Biochemist: The target is a bacterial transposon-transfer assisting protein.

Target sequence: MMNFTQDERNMMMLYSPGTRSGLCEALTLMKEQLSEDESELFALADSVLRKVSAMDDAAFEKLNLYPD

Starting minibinder: SEEEEKAKLKRTFKIIISPINFIFKENLIDNFVDAIKQLLQSVVEKYKDDPVIKELLIELLKELFEFLKKFGDVFKELKEFVEKLIEELEKNS

Predicted starting complex, target first:
Amino acid sequence: MMNFTQDERNMMMLYSPGTRSGLCEALTLMKEQLSEDESELFALADSVLRKVSAMDDAAFEKLNLYPD
Amino acid sequence: SEEEEKAKLKRTFKIIISPINFIFKENLIDNFVDAIKQLLQSVVEKYKDDPVIKELLIELLKELFEFLKKFGDVFKELKEFVEKLIEELEKNS
């Protein structure tokens, strides 16, 4: 079972086009745009990418990212 | 603690701001604006009655509004939504 922090869920909600592969692509492109002083966002994106890459598409589609 | 809540709020706004360049460059504006609005509304509902955190929230919303001006009319709907949130929070101050 994959656990996400609230910061991770917020990032996923804001970057996800609705698919696991789309989220991974969006976060990869976003990381390329981060400056050197944005290390917190870089680490957060890496954490999300690692966790999302470890799950399958069906598990990803069952995530409910909007209830806080 | 209050200091932890302030740090969480600042991080939330960094997370909100970071996709804006991405969604502008990729022309994905309609896909992401509704998600940003929902997150902002959730944050406002969480802190609207906390006068210390609300002061920081208003400041961060004003900074977001100024950032969105850089894109001209592209984020007009989001700018208007942010402005409405600021007005509601300041009315209850």

Structural biologist: All structures and binding changes here are computed predictions, unconfirmed by measurement.

Biochemist: What does K25S do to the binder?

Structural biologist: Predicted binding is weaker, so the starting design remains the parent. K25, in helix 1, only grazes target Q33. The serine mutant cannot be placed reliably on the target, leaving the cause unclear.

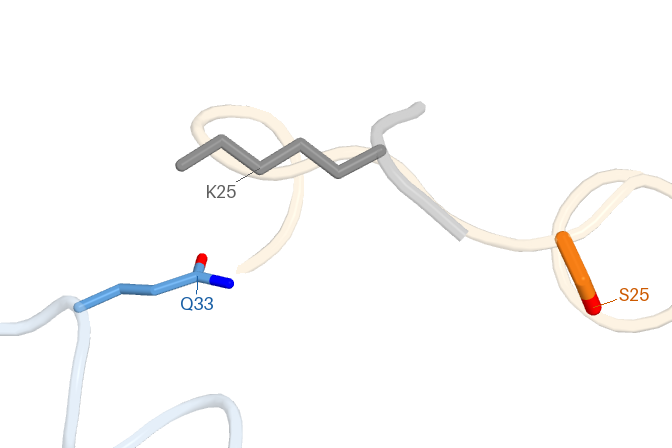
K25S near target Q33, with the mutant overlaid on the parent's pose; close-ups show old side chains in gray, new ones in orange and target residues in blue. Throughout, dashed lines are the polar contacts of just the one model drawn; only those that persist from model to model count as bonds in the text.

Biochemist: What about A35S, I36N and L39F together?

Structural biologist: A large predicted loss, and none is kept. In helix 2, I36 rests on target L14, L39 meets target N10, M13 and L14, and A35 skims the same area. The mutant has no dependable pose. Added polarity or bulk may suit this largely hydrophobic patch poorly, but no single mutation can be blamed.

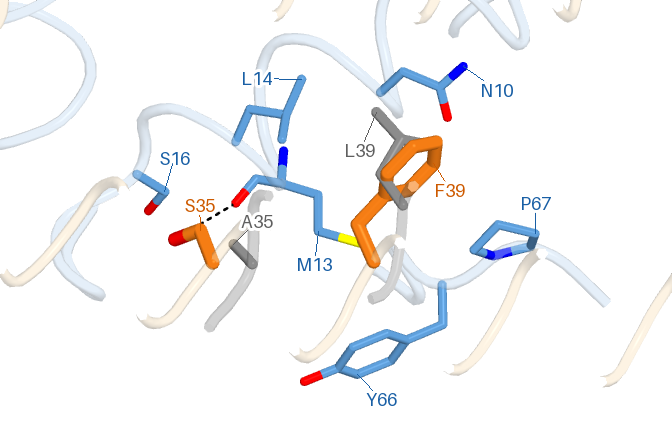
L39F and A35S beside target N10, M13, L14 and Y66.

Biochemist: And P19R?

Structural biologist: It is predicted to bind better and becomes the parent. P19, in helix 1, lies against target Y15. Arginine keeps that contact, reaches target L14 and hydrogen-bonds to its backbone, and adds a backbone hydrogen bond with Y15. Unlike proline, it can donate hydrogen bonds, which plausibly helps. Binder K25 and E26 also engage target Q33, while binder I15 leaves target N10.

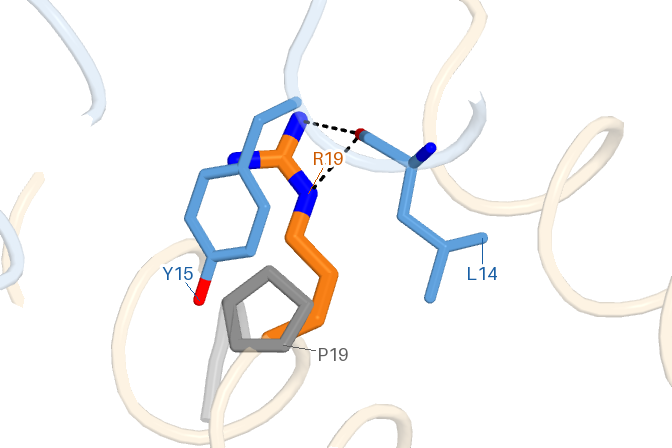
P19R with target L14 and Y15.

Biochemist: How does the mutant with K14R, F22P and A35W fare?

Structural biologist: It comes out far behind in the prediction and is dropped. The parent's K14 forms a salt bridge with target E40, its A35 touches target L14, and its F22 spreads across target Y15, A26, L29, M30 and Q33. Proline removes that aromatic surface and may distort helix 1, though with three mutations and no trustworthy pose, this is conjecture.

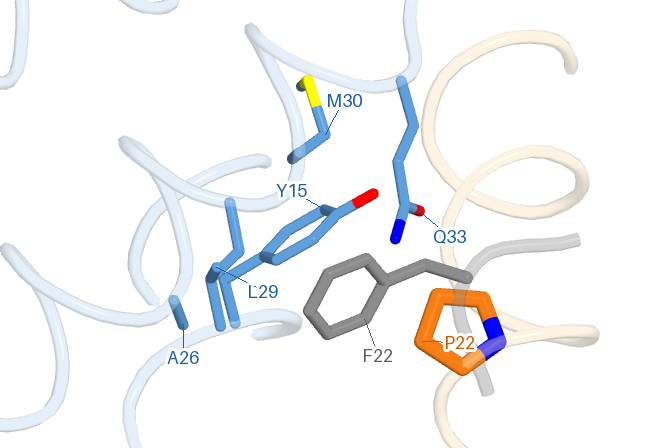
F22P among target Y15, A26, L29, M30 and Q33.

Biochemist: What happens with K14H, I16F and S42M?

Structural biologist: Predicted affinity decreases sharply, so the parent stands. Its K14 pairs with target E40, its I16 brushes target L14, and its S42 sits against target P67. Histidine, shorter and mostly neutral, would probably weaken the salt bridge, but the mutant's placement is uncertain and the effects cannot be separated.

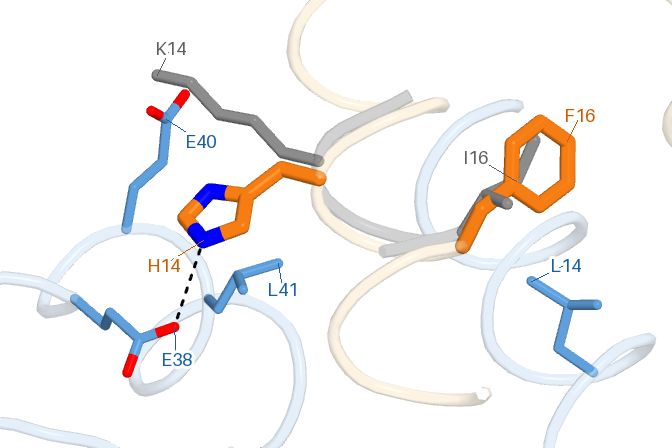
K14H and I16F near target L14, E38, E40 and L41.

Biochemist: What does A35P do?

Structural biologist: It gives a large predicted gain and is carried forward. Both alanine and proline touch target L14, so the contacts don't explain it. Proline restricts the backbone and might hold this part of helix 2 in a favorable shape.

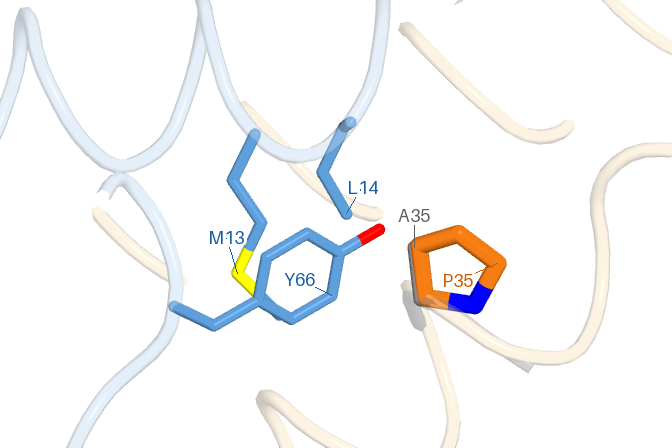
A35P beside target M13, L14 and Y66.

Biochemist: And E5Q, I23A and Q38I?

Structural biologist: Predicted affinity increases, and all three enter the parent. Binder positions 5 and 23 have no persistent target contact before or after. In helix 2, Q38 meets only target Y66, whereas isoleucine also reaches M13 and P67, nonpolar partners that plausibly suit it. Binder I15 regains target N10, and binder S18 regains hydrogen bonds to target Y15. Q38I is a tempting explanation, but no mutant isolates it.

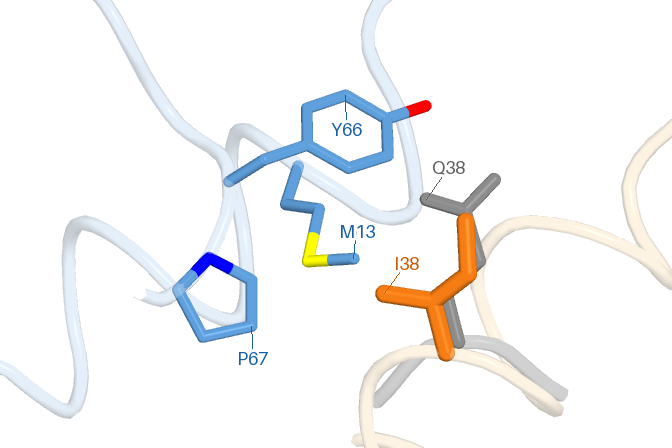
Q38I with target M13, Y66 and P67.

Biochemist: What about S18N, I38Y and S42T?

Structural biologist: That mutant is predicted to bind worse and is set aside. N18 keeps the hydrogen bonds to target Y15 and adds contact with target M30, while Y38 hydrogen-bonds to the backbone of target Y66 and P67. However, binder position 42 loses target P67, and binder L39 loses target M13. The new polar bonds may not repay the lost packing.

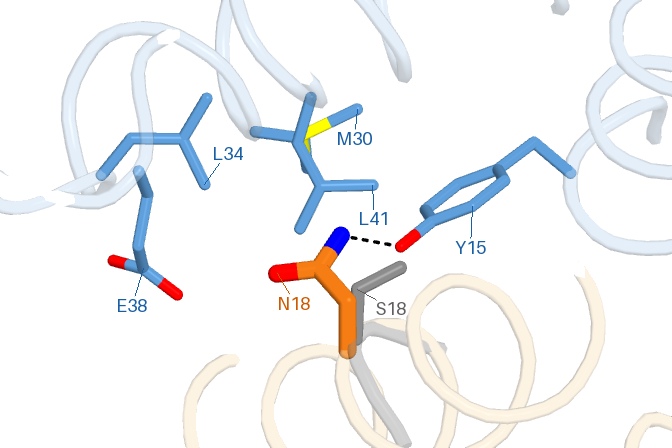
S18N near target Y15, M30 and L41.

Biochemist: How does E26W compare?

Structural biologist: Predicted binding is much weaker, so glutamate stays. From helix 1, E26 leans on target L29 and hydrogen-bonds to target Q33. Tryptophan cannot accept a hydrogen bond as glutamate does and may be too large here, although there is no reliable pose to show this.

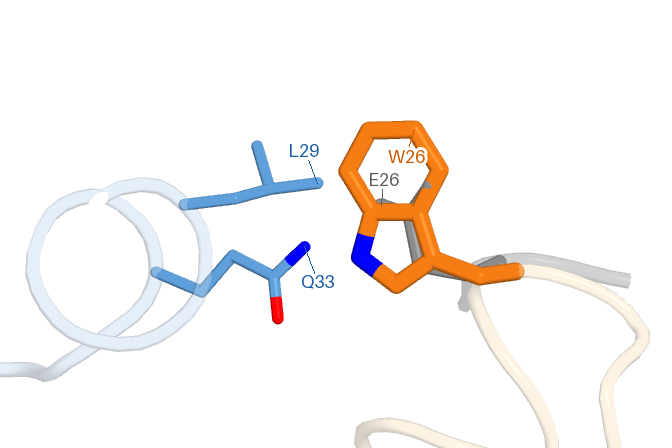
E26W near target L29 and Q33, with the mutant overlaid on the parent's pose.

Biochemist: And V74A?

Structural biologist: Predicted affinity is essentially unchanged, and the parent keeps valine. Neither side chain at this binder loop position makes lasting contact with the target.

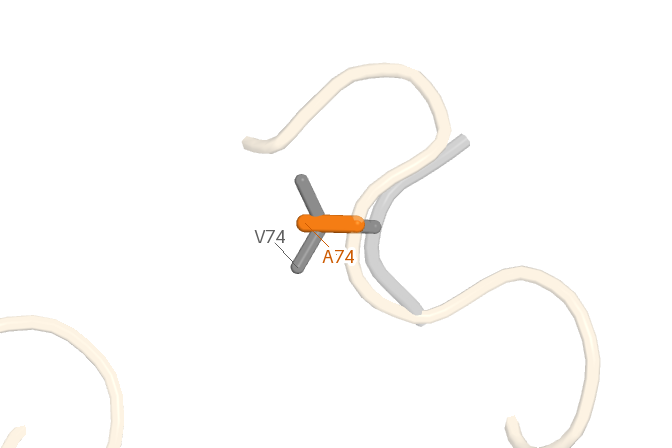
V74A, with no target residue close enough to draw.

Biochemist: What comes of L39I?

Structural biologist: A predicted loss, so leucine remains. Both isomers contact target N10, M13 and L14, but helix 1 contacts change. Binder I15 loses target N10, and binder S18 loses target L41 and its backbone hydrogen bond with target Y15, although binder E26 gains packing against target Q33. Isoleucine branches nearer the backbone, which may alter how the helices settle.

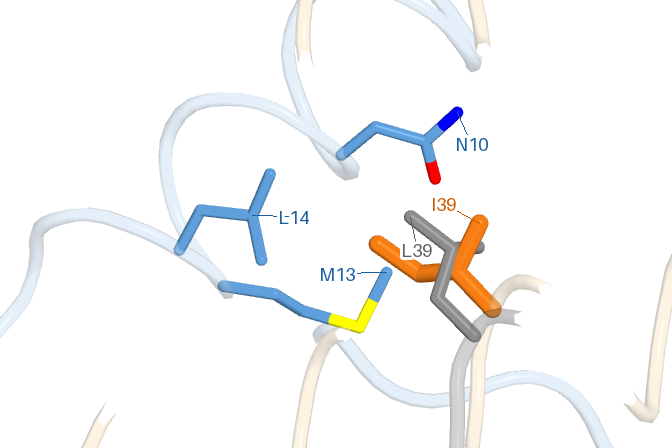
L39I beside target N10, M13 and L14.

Biochemist: What about R11M?

Structural biologist: It comes out about level in the prediction and is not adopted. Binder R11, in helix 1, forms a salt bridge with target D7. Methionine gives that up but lies against target D7 and E40, while binder S18 loses target L41. Either the bridge contributes little or the new packing compensates.

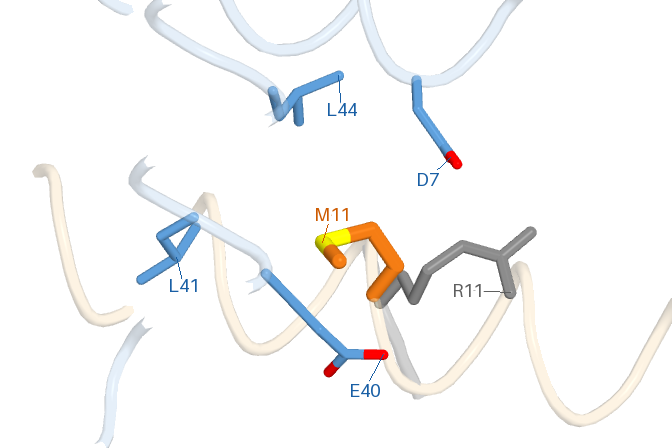
R11M with target D7, E40, L41 and L44.

Biochemist: And I16V?

Structural biologist: Predicted binding is much the same, and isoleucine stays. Both residues only skim target L14 from helix 1, so trimming a methyl group probably costs little.

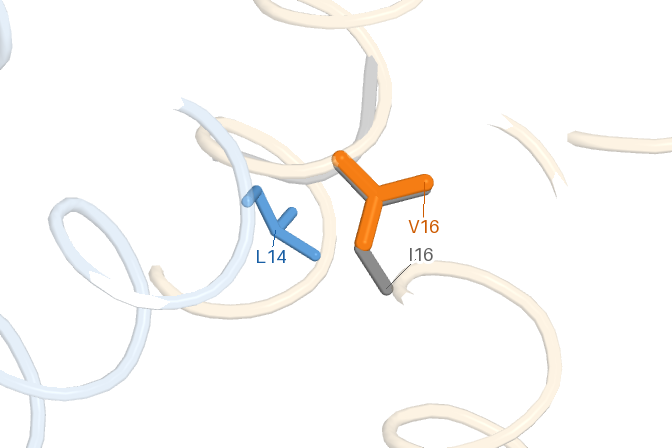
I16V near target L14.

Biochemist: How do K8Y, K14E and I15T do together?

Structural biologist: They come out far behind in the prediction and are discarded. In the parent, K8 touches target Q6, K14 pairs with target E40, and I15 nestles among target D7, N10, M11 and L44. The mutant shifts on the target: Y8 and T15 make only glancing contacts elsewhere, E14 has no steady partner, and binder S18, E26 and I38 lose some packing. Repulsion from target E40 and reduced hydrophobic surface could both contribute.

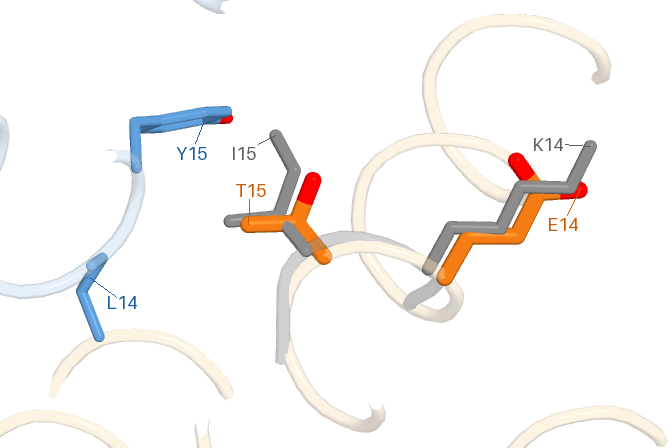
I15T and K14E near target L14 and Y15, with the parent overlaid on the new pose.

Biochemist: What does K8G do?

Structural biologist: There is no clear predicted gain or loss, so the parent is unchanged. Glycine gives up the contact with target Q6, suggesting that this contact is dispensable.

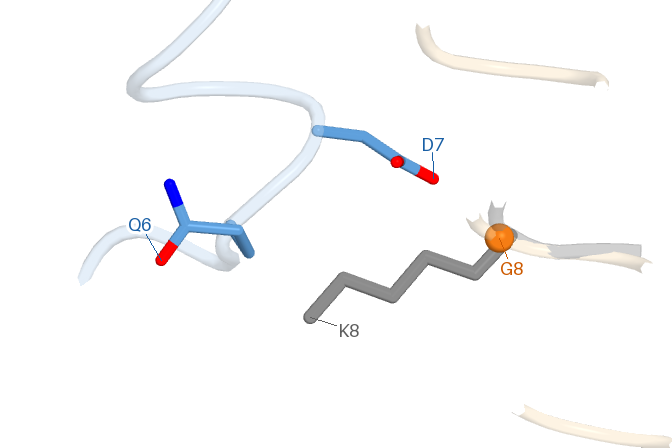
K8G beside target Q6 and D7.

Biochemist: And P35F?

Structural biologist: Predicted affinity decreases, and proline is retained. In this parent, P35 lightly touches target M13, L14 and Y66. Phenylalanine presses against M13, while binder I38 loses its own contact with that residue. The ring may crowd its neighbor, and proline's backbone restraint is gone too.

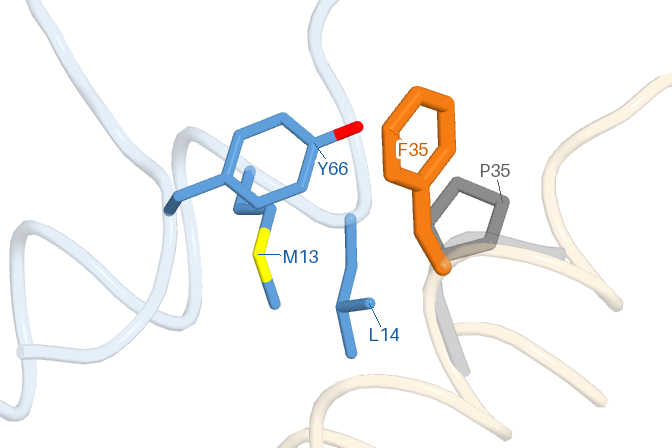
P35F with target M13, L14 and Y66.

Biochemist: Which design is best overall?

Structural biologist: The one carrying E5Q, P19R, I23A, A35P and Q38I. It is predicted to bind far better than the start, with a confidently modelled interface.

Its sequence: SEEEQKAKLKRTFKIIISRINFAFKENLIDNFVDPIKILLQSVVEKYKDDPVIKELLIELLKELFEFLKKFGDVFKELKEFVEKLIEELEKNS

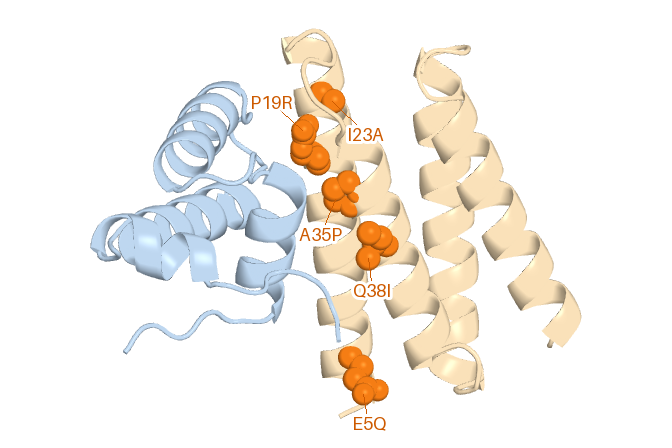
The final complex, with the target pale blue, the binder pale orange and side chains that differ from the start as orange spheres.

Biochemist: What does this target want from a binder?

Structural biologist: The predictions favor two helices presenting hydrophobic side chains flanked by polar ones. Single mutations give the clearest support: arginine at binder position 19 against target L14 and Y15, proline at 35, leucine at 39 against target N10, M13 and L14, and lysine at 25 and glutamate at 26 beside target Q33.

Combined mutations suggest, less firmly, nonpolar I15 by target M11 and L44, aromatic F22 across the surface around target Y15 and L29, and nonpolar I36 and I38 over target L14, M13, Y66 and P67. They also point to a positive K14 opposite target E40, and small serines at 18 and 42.

Binder positions 8, 11, 16 and 74 tolerate the single mutations tried. The predictions disfavor serine at 25, bulky aromatics at 26 or 35, isoleucine at 39, and combinations that strip hydrophobic surface from 15, 22 or 36.